# Greasy Strands, Acidic Loops: An Antibody Fv Against a DUF7683 Domain

The target is a DUF7683 domain-containing protein from Bacteroidota. The site poses a mixed chemical problem. Its strands offer a greasy, aromatic surface (C15, L17, F19, Y85, Y89), while the neighbouring loop carries acids (E22, E24, E25) around an exposed F26. A binder has to bury the first without ignoring the charge of the second.

Target sequence: MKRYTIENLLRVDKCILEFAKESEEFIREFRINEISLETLKTIFVSEPNDDELYLSYGINELQAETINKNLNTQIEFDFGKFEYYFQQYGEYKEIEKASL

The binder is an antibody Fv with a heavy chain (HC) and a light chain (LC), each numbered sequentially along the chain shown.

Starting design: VH: QVQLQQSGPDVVRPGVSVKISCKGSGYTFTLVYIHWVKQSHAKSLEWIGVIDPLFLDTKYNQKFKGKAAITVDKSSSTAYLELARLTSEDSAIYYCASKFKAATYAYWGQGTSVTVSS VL: DIVLTQSPATLSVTPGDSVSLSCRASQTIGNNLHWYQQKSHESPRLLIKYASKLMSGIPSRFSGSGSGTDFTLSINSVETEDFGMYFCQQEDDLILTFGAGTKLELK

A model of the two together, with the target as the first chain:
């Protein structure tokens, strides 16, 4: 598989995903772009060959507390009802979409 | 609410190509892996391949290399499966399935029937 | 590559019967085995993850057991809405493997 080129990738953004514990359904995402990747690397231990944290990382209560200290608008975590994961996502160029 | 809407059924002659679409809604498109699965007349399910829309990385079942091509259009949150040089053995229902990277649970499209008729 | 072998291919039963469906892996996969149900004209639906964990909203008459290479899906007192196809499925590094399926049908 050829590696994706940087010319098509505008940026990689950061979010926290919320899933219901009982149903395992996706509930919503919280954008956390104001937290630098360098800070997030201090919070999460990377998987092998994932130094840039592109996989999905489970969030425990201690990590959630640390994340909230780095946010202007805090996230109301509820570990009784939900599970949380840190994940990155990409934004790509969109100018080629003129037709529907 | 996560939804996957696939394109409608195709009836085609042998030797042509078809391109099946799978539009996702209710989530950010680059957060999931997108799989394609073939279901033949015998009801068996065969995995065709997967794409990571974040990096445009794909993996294919060896059986489908040269037959199938998986692509995405992020701006329309749509994944595509292209099937080349169709024969009657390609007649099947094709599903897309999206799975969040941490999850076991996959969201499935409704399926797209492809019928190759001589 | 991992092969999943399901048996039997078809089970013909009367509502109220209890049944067991078998899935055998060609090598040990721990508990990394999932069960899907597919009713006529519908997409597959995940019933059980990791051999034995029942998904939310799935009736308690469904249960799963096994580890390593031998796995069983059990349905206690089959109901008419249970007829359809049942597939076992495994994932390894994004590669999905399905069994050939067991058809559960009215006798």
């Amino acid at each position: 598989m050829k590696r994706y080129t940087i010319e098509n990738l505008l940026r990689v953004d950061k979010c926290i995903l919320e899933f219901a514990k009982e149903s395992e359904e996706f509930i919503r995402e919280f954008r956390i772009n104001e937290i630098s990747l360098e800070t997030l690397k201090t919070i999460f231990v990377s998987e092998p060959n994932d130094d840039e944290l592109y996989l999905s990382y489970g969030i425990n209560e201690l990590q959630a507390e640390t994340i909230n200290k780095n946010l202007n608008t805090q996230i109301e975590f509820d570990f009784g009802k939900f599970e949380y994961y840190f994940q990155q996502y990409g934004e790509y160029k969109e100018i080629e979409k003129a037709s529907l | 609410q996560v939804q996957l809407q696939q394109s409608g059924p195709d009836v085609v002659r042998p030797g042509v190509s078809v391109k099946i679409s799978c539009k996702g809604s209710g989530y950010t498109f680059t957060l999931v892996y997108i799989h394609w699965v073939k279901q033949s007349h015998a009801k068996s399910l065969e995995w065709i391949g997967v794409i990571d829309p974040l990096f445009l990385d794909t993996k294919y079942n060896q059986k489908f290399k040269g037959k199938a091509a998986i692509t995405v259009d992020k701006s329309s949150s749509t994944a595509y499966l292209e099937l080349a040089r169709l024969t009657s053995e390609d007649s099947a229902i094709y599903y897309c399935a999206s799975k969040f990277k941490a999850a076991t649970y996959a969201y499935w499209g409704q399926g797209t029937s492809v019928t190759v008729s001589s | 590559d991992i092969v999943l072998t399901q048996s039997p291919a078809t089970l013909s039963v009367t509502p109220g019967d209890s049944v067991s469906l078998s899935c055998r892996a060609s090598q040990t996969i721990g508990n990394n085995l999932h069960w899907y149900q597919q009713k006529s004209h519908e997409s597959p639906r995940l019933l059980i993850k990791y051999a034995s964990k029942l998904m939310s909203g799935i009736p308690s008459r469904f249960s799963g057991s096994g580890s390593g290479t031998d796995f069983t899906l059990s349905i206690n007192s089959v109901e008419t809405e249970d007829f359809g196809m049942y597939f076992c499925q495994q994932e390894d590094d994004l590669i999905l493997t399905f069994g050939a399926g067991t058809k559960l049908e009215l006798k």

Everything here is computed: the structures are modelled, the outcomes are predictions from a model's score of the interface, and nothing has been measured. Each trial is compared with the reference, meaning the best design so far. At the start, HC L31 and F100 cover the greasy strands, and LC K49 pairs with target E24.

## Around the strands: CDR-H1, CDR-H2 and the tip of CDR-H3

**Could you give a verdict on HC T30I/L54I, one mutation in CDR-H1 and one in CDR-H2: a help, a hindrance, or neither?**

Prediction: A hindrance, and a large one; the reference stays. T30 hydrogen-bonds through its side chain to the backbone of target G90 and touches Y92, while L54 lies against Y89. With both isoleucines the model finds no reliable placement. Isoleucine's side chain cannot hydrogen-bond, which may hurt at position 30, but the pair doesn't show which mutation matters more.

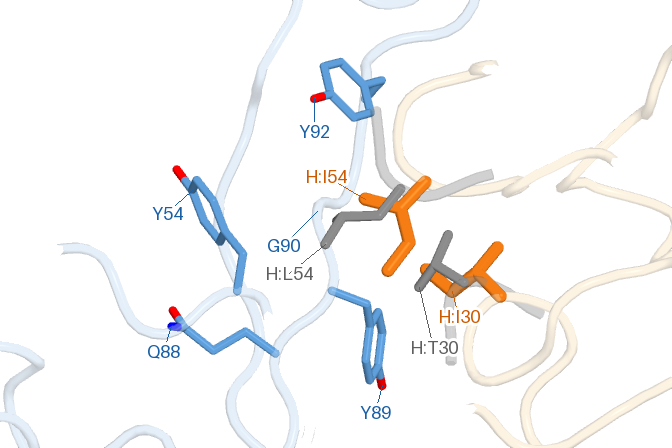
HC T30I and L54I near target Y54, Q88, Y89, G90 and Y92, with the old side chains gray, the new ones orange and the target's residues blue. In every panel, a dashed line is a polar contact in that particular model; the discussion ignores those that don't recur across predictions.

**Does HC A103M, in the middle of CDR-H3, leave binding unchanged?**

Prediction: No, binding goes up, by a wide margin, and M103 joins the reference. A103 has no steady contact with the target. M103 reaches F19, E24 and Y85. The likely reason is size: a longer, flexible, nonpolar side chain covers greasy surface that alanine leaves open. The gain comes even though T30 loses its hydrogen bond to G90.

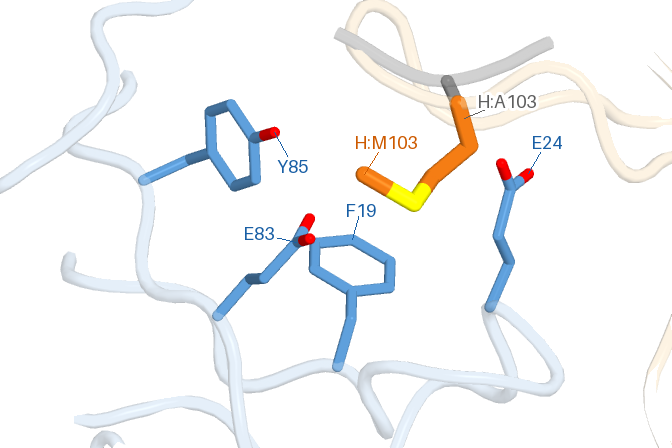
HC A103M near target F19, E24, E83 and Y85.

**Is the antibody with HC L31A in CDR-H1 and LC S56L in CDR-L2 a stronger partner for the target than the reference?**

Prediction: No, a far weaker one, so the reference stays. L31 packs against C15, L17, Q87 and Y89. A31 keeps the backbone hydrogen bond to Q87 but touches only Y89. L56 in the light chain still sits against E22 and S23, as serine does. The lost greasy contact in CDR-H1 is the plausible cause, though the two mutations are not tested apart.

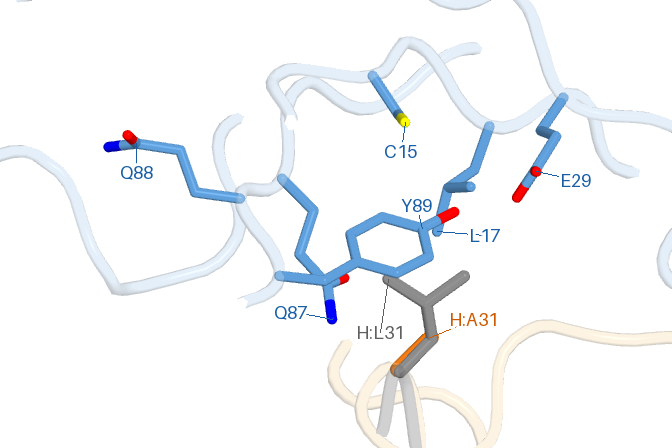
HC L31A near target C15, L17, E29, Q87, Q88 and Y89.

**What about HC P53A in CDR-H2: a help, a hindrance, or neither?**

Prediction: Neither, really; the reference stays. The contact P53 makes is a hydrogen bond from its backbone to target Y92, and A53 makes it too. Since the side chain isn't part of that bond, trimming it would be expected to cost little.

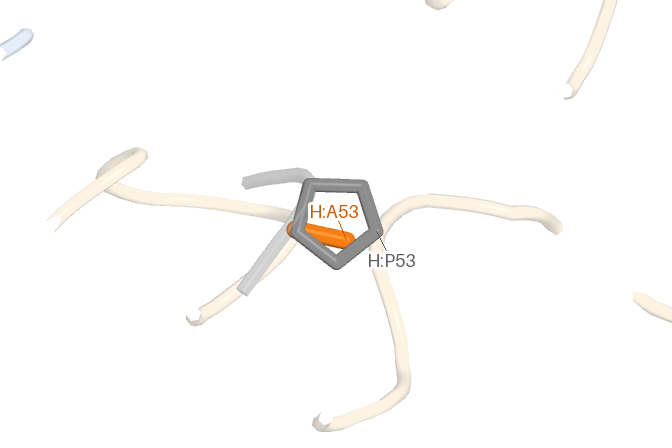
HC P53A, with no target residue close enough to be drawn.

**Does HC T30S/L54F, in CDR-H1 and CDR-H2, leave binding unchanged?**

Prediction: No, binding goes up, and both mutations enter the reference. S30 keeps the same slight contact with Y89 and G90 that T30 has at this stage. F54 holds on to Y89 and G90 and adds target Y54 and Q88, while backbone hydrogen bonds from this loop to Y92 disappear. A broad aromatic ring among tyrosines probably repays that loss, but the mutations come as a pair.

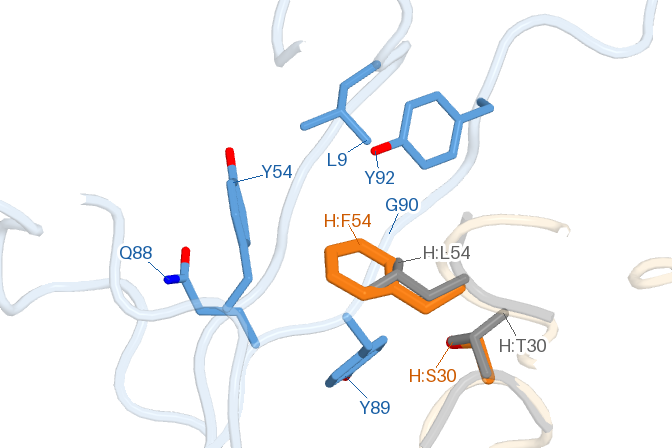
HC T30S and L54F near target L9, Y54, Q88, Y89, G90 and Y92.

## CDR-H2 and its neighbours

**Could you check whether HC F55R/K59R, both in CDR-H2, gives the target a stronger partner than the reference?**

Prediction: No, an equivalent one, and the reference stays. F55 packs on target Y54, and so does R55, whose long side chain can still lie along a ring. Position 59 has no steady contact with either lysine or arginine, and its charge doesn't change.

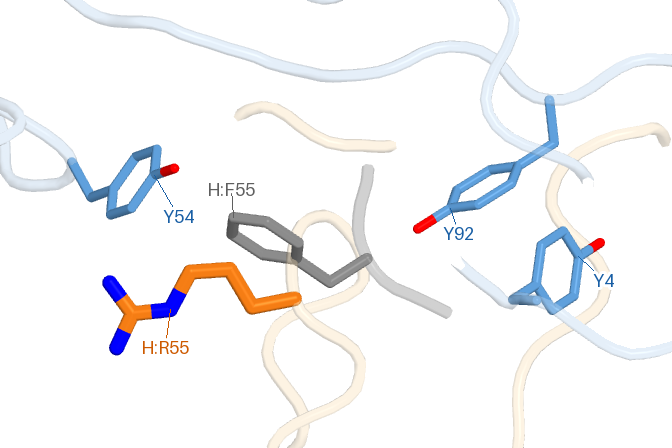
HC F55R near target Y4, Y54 and Y92.

**And HC T58L, further along CDR-H2: would you call it a help, a hindrance, or neither?**

Prediction: Neither; the reference is unchanged. Neither T58 nor L58 makes a steady contact with the target. The added greasy bulk apparently finds nothing to cover.

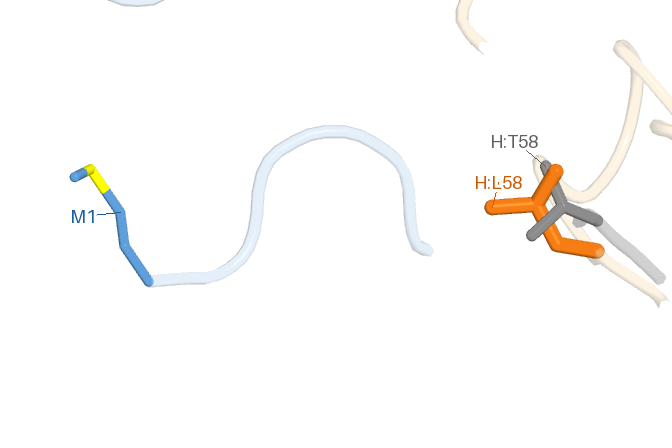
HC T58L near target M1.

**Does HC L31D/Y107W, in CDR-H1 and CDR-H3, leave binding unchanged?**

Prediction: No, binding goes down sharply, and the reference stays. L31 fills the greasy patch of C15, L17, Q87 and Y89, and Y107 hydrogen-bonds to the backbone of F26. The double mutant has no trustworthy modelled pose. A negative charge on a greasy patch, with target E29 nearby, is a likely problem, but W107 may contribute as well.

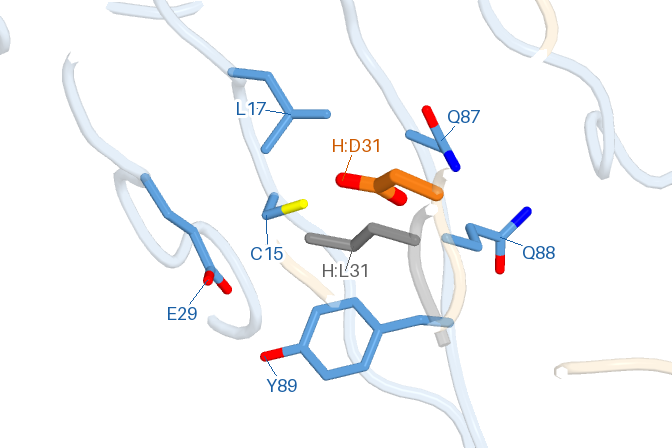
HC L31D laid onto the earlier design's pose, near target C15, L17, E29, Q87, Q88 and Y89.

**Is HC T104N in CDR-H3, together with LC S56R in CDR-L2, a stronger partner than the reference?**

Prediction: No, a weaker one, so neither mutation is kept. N104 retains the backbone hydrogen bond to E24, and R56 in the light chain still packs on E22 and S23. An arginine beside a glutamate might look promising, yet no salt bridge appears. The contacts don't explain the drop.

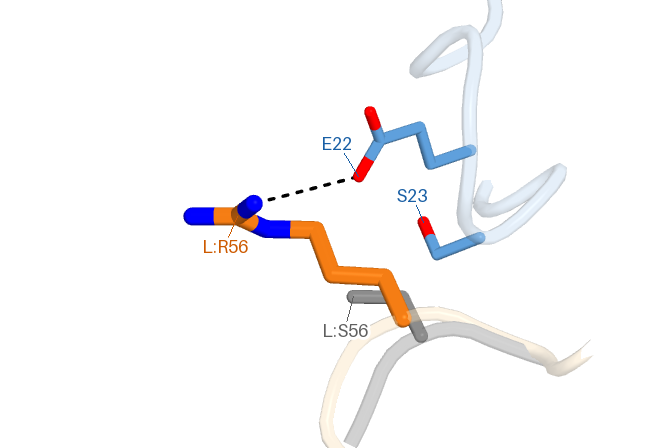
LC S56R near target E22 and S23.

**What is the verdict on HC F55M/T58W, both in CDR-H2?**

Prediction: Neither a help nor a hindrance; the reference stays. M55 packs on target Y54 just as F55 does. W58 gains a contact with K2 that T58 lacks, but this new touch brings no predicted advantage, a reminder that more contact is not always better binding.

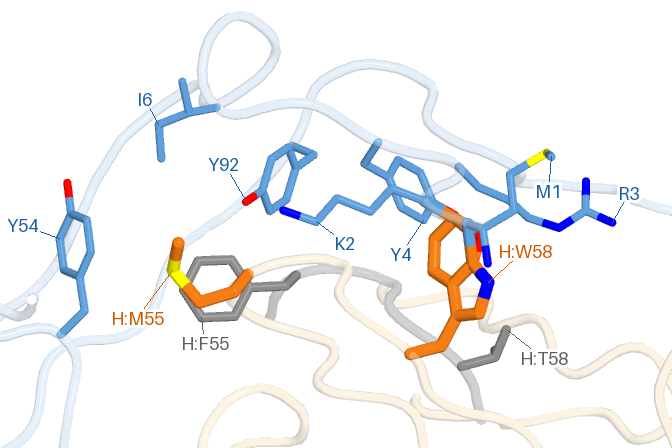
HC F55M and T58W near target M1, K2, R3, Y4, I6, Y54 and Y92.

## CDR-H3 over the acidic loop, with CDR-H1 and CDR-H2 beside it

**Does HC F55L/Y105K, in CDR-H2 and CDR-H3, leave binding unchanged?**

Prediction: No, binding goes up, and both mutations join the reference. L55 keeps the packing on target Y54. K105 keeps its predecessor's contacts with E24, including the backbone hydrogen bond, and adds a salt bridge to E25. Y107 also gains a hydrogen bond to E25. Positive charge facing an acidic loop is the natural explanation, although F55L isn't separated from it.

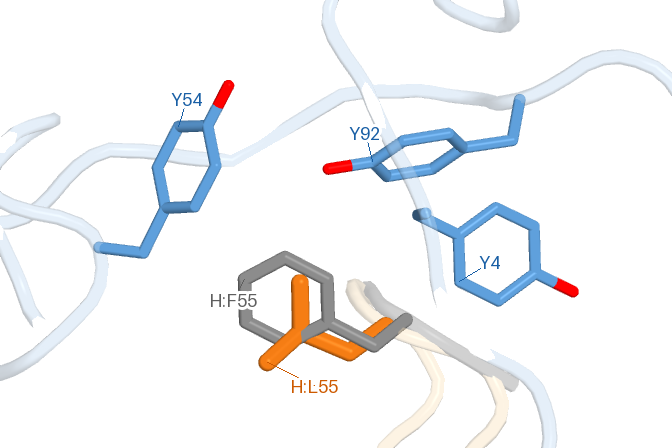
HC F55L near target Y4, Y54 and Y92.

**Would HC L56G/F100V, in CDR-H2 and CDR-H3, make a stronger partner than the reference?**

Prediction: No, a far weaker one; the reference stays. L56 has no steady contact to lose, whereas F100 packs on L17, F19 and F26. The double mutant gives no dependable pose. Valine is much smaller than phenylalanine and has no ring, so a poorly filled greasy pocket is a reasonable suspicion, with glycine's added flexibility not ruled out.

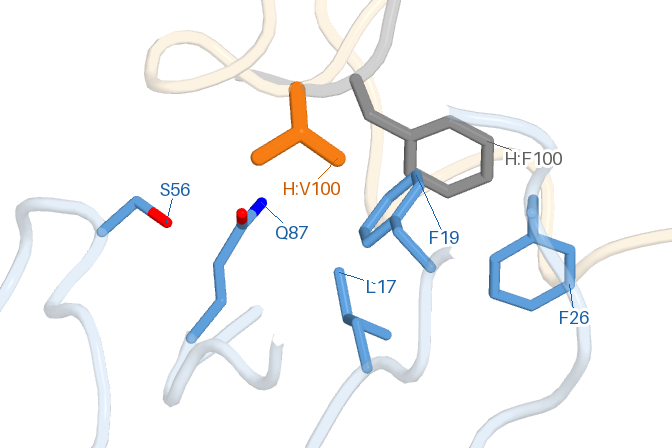
HC F100V near target L17, F19, F26, S56 and Q87.

**Is HC Y27H, in CDR-H1, a help, a hindrance, or neither?**

Prediction: Neither, really, and the reference stays. Y27 packs on F26, and H27 does the same. Histidine is smaller but still aromatic, which may be enough here.

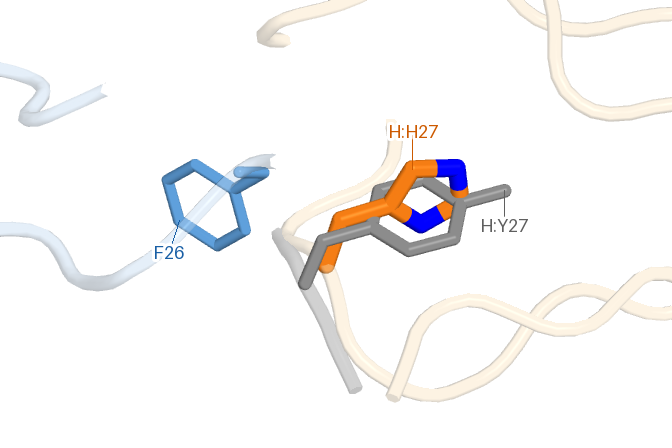
HC Y27H near target F26.

**Does HC L31W/L56E, in CDR-H1 and CDR-H2, leave binding unchanged?**

Prediction: No, binding goes down, and the reference stays. W31 still packs on C15, L17, Q87 and Y89, adds Q88 and hydrogen-bonds to E29, but loses the backbone hydrogen bond to Q87. E56 gains contacts with K2, R3 and Y4. Meanwhile F54 lets go of Q88 and G90, and K101 of Q87. The larger tryptophan may disturb these neighbours, though the contact list alone doesn't settle it.

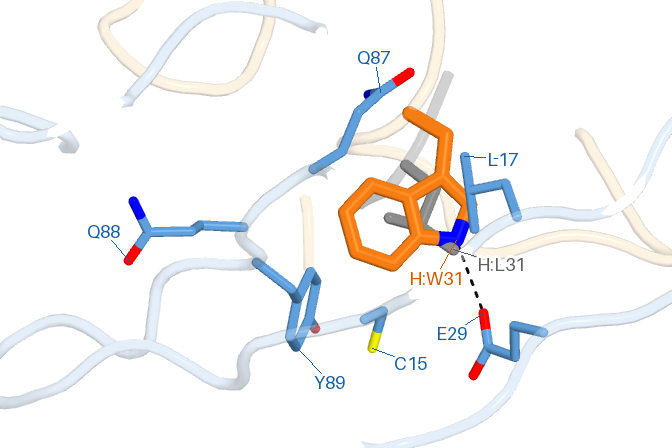
HC L31W near target C15, L17, E29, Q87, Q88 and Y89.

**Could HC L31Q/T104R, in CDR-H1 and CDR-H3, be a stronger partner than the reference?**

Prediction: No, a far weaker one; the reference stays. Q31 gains a hydrogen bond to E29 and keeps the backbone one to Q87, but it packs only on Y89, giving up C15 and L17. R104 keeps the backbone hydrogen bond to E24. A polar side chain is probably a poor substitute for leucine over greasy residues, with R104's share unknown.

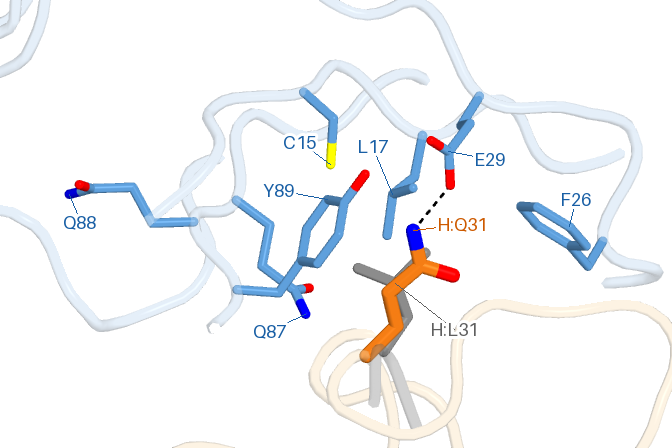
HC L31Q near target C15, L17, F26, E29, Q87, Q88 and Y89.

**What is the verdict on HC F100V/Y107R, both in CDR-H3?**

Prediction: A hindrance, and a large one, so the reference stays. F100 packs on L17, F19 and F26, while Y107 bonds to E25 and to the backbone of F26. With both replaced, no convincing pose emerges. Lost greasy bulk at position 100 is again a likely factor, and R107's positive charge near E25 doesn't rescue the pair.

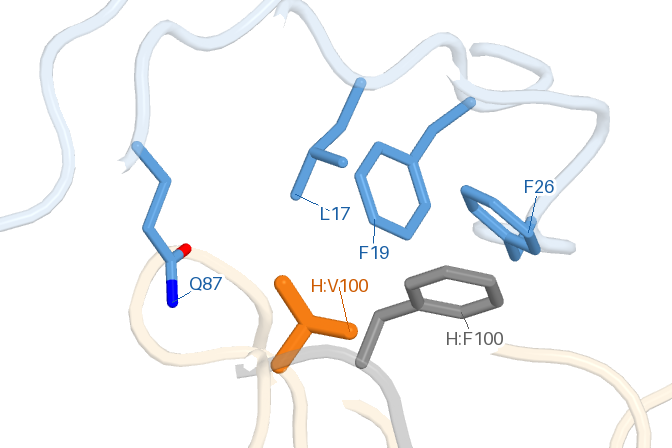
HC F100V near target L17, F19, F26 and Q87.

**Does HC S30G/Y107F, in CDR-H1 and CDR-H3, leave binding unchanged?**

Prediction: Yes, unchanged, and the reference stays. This happens despite visible losses: F107, without tyrosine's hydroxyl, has no steady contact, and the salt bridge between K105 and E25 vanishes. G30 keeps only a faint touch on Y89. The contacts don't account for the unchanged result.

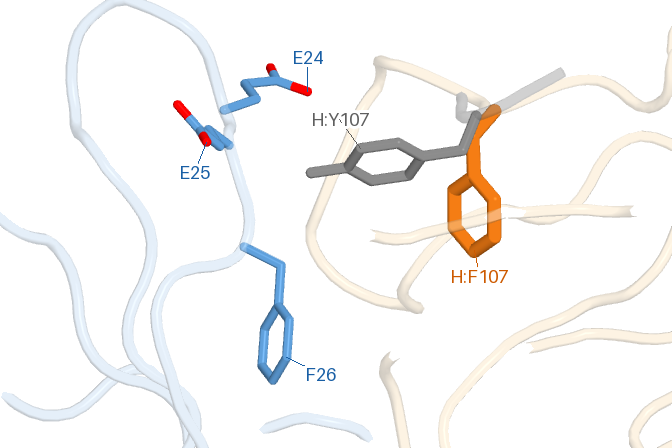
HC Y107F near target E24, E25 and F26.

**Is the antibody with HC T104I, in CDR-H3, a stronger partner than the reference?**

Prediction: No, an equivalent one, and the reference stays. T104 hydrogen-bonds to E24 through its backbone, and I104 does too. The side chain seems free to change from polar to greasy because it takes no part in that bond.

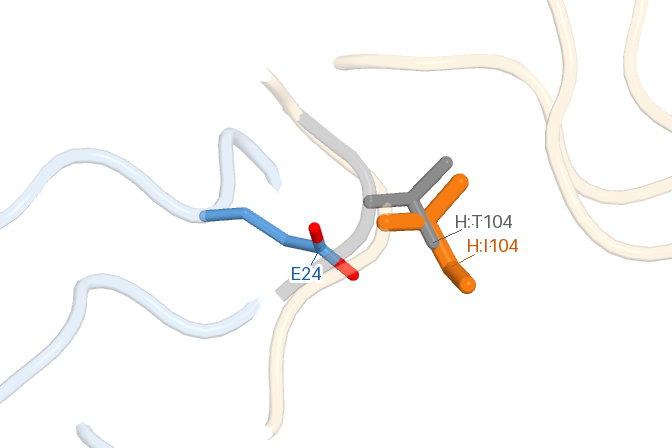
HC T104I near target E24.

## The best design and what this target wants

The overall best is the design with HC F55L/Y105K added to the earlier A103M and T30S/L54F. It is predicted to bind far better than the start.

Final design: VH: QVQLQQSGPDVVRPGVSVKISCKGSGYTFSLVYIHWVKQSHAKSLEWIGVIDPFLLDTKYNQKFKGKAAITVDKSSSTAYLELARLTSEDSAIYYCASKFKAMTKAYWGQGTSVTVSS VL: DIVLTQSPATLSVTPGDSVSLSCRASQTIGNNLHWYQQKSHESPRLLIKYASKLMSGIPSRFSGSGSGTDFTLSINSVETEDFGMYFCQQEDDLILTFGAGTKLELK

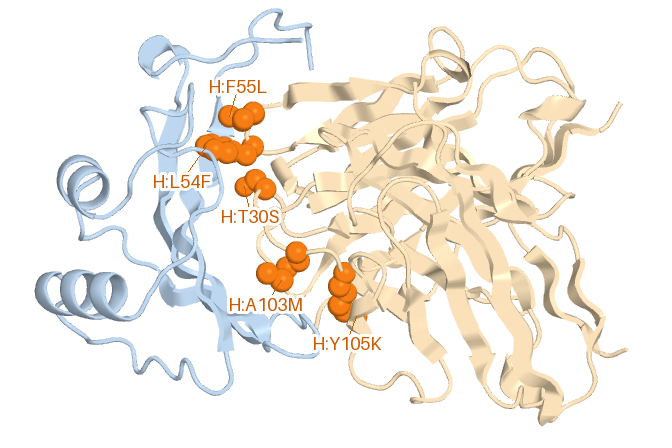
The whole final complex, with the target pale blue, the binder pale orange and the side chains that differ from the start shown as orange spheres.

The predictions favor a greasy core. HC L31 over C15, L17, Q87 and Y89 is best left as leucine: alanine, aspartate, glutamine and tryptophan all come with weaker predicted binding, though always beside a second mutation. HC F100 calls for a large aromatic side chain against L17, F19 and F26; valine appears in two failures, never alone. HC M103 is the clearest lesson, since it is tested by itself: a long nonpolar side chain there reaches F19, E24 and Y85.

At HC 54, phenylalanine accompanies a gain and isoleucine a large loss, both times with a change at position 30. HC 55 needs only something that can lie on target Y54, as phenylalanine, arginine, methionine and leucine all do.

Toward the acidic loop, the predictions favor positive charge in the right place: LC K49 pairs with E24, and HC K105 with E25, although K105 arrives together with L55. Charge alone isn't a recipe, as LC S56R comes with a loss. HC Y107 can apparently become phenylalanine, but tryptophan and arginine appear only in failed pairs.

Some positions are forgiving. HC P53A, T58L, Y27H and T104I each leave the prediction about where it was. What to avoid, then, is shrinking or polarizing the greasy core, placing negative charge near E29, and counting every new contact as a gain.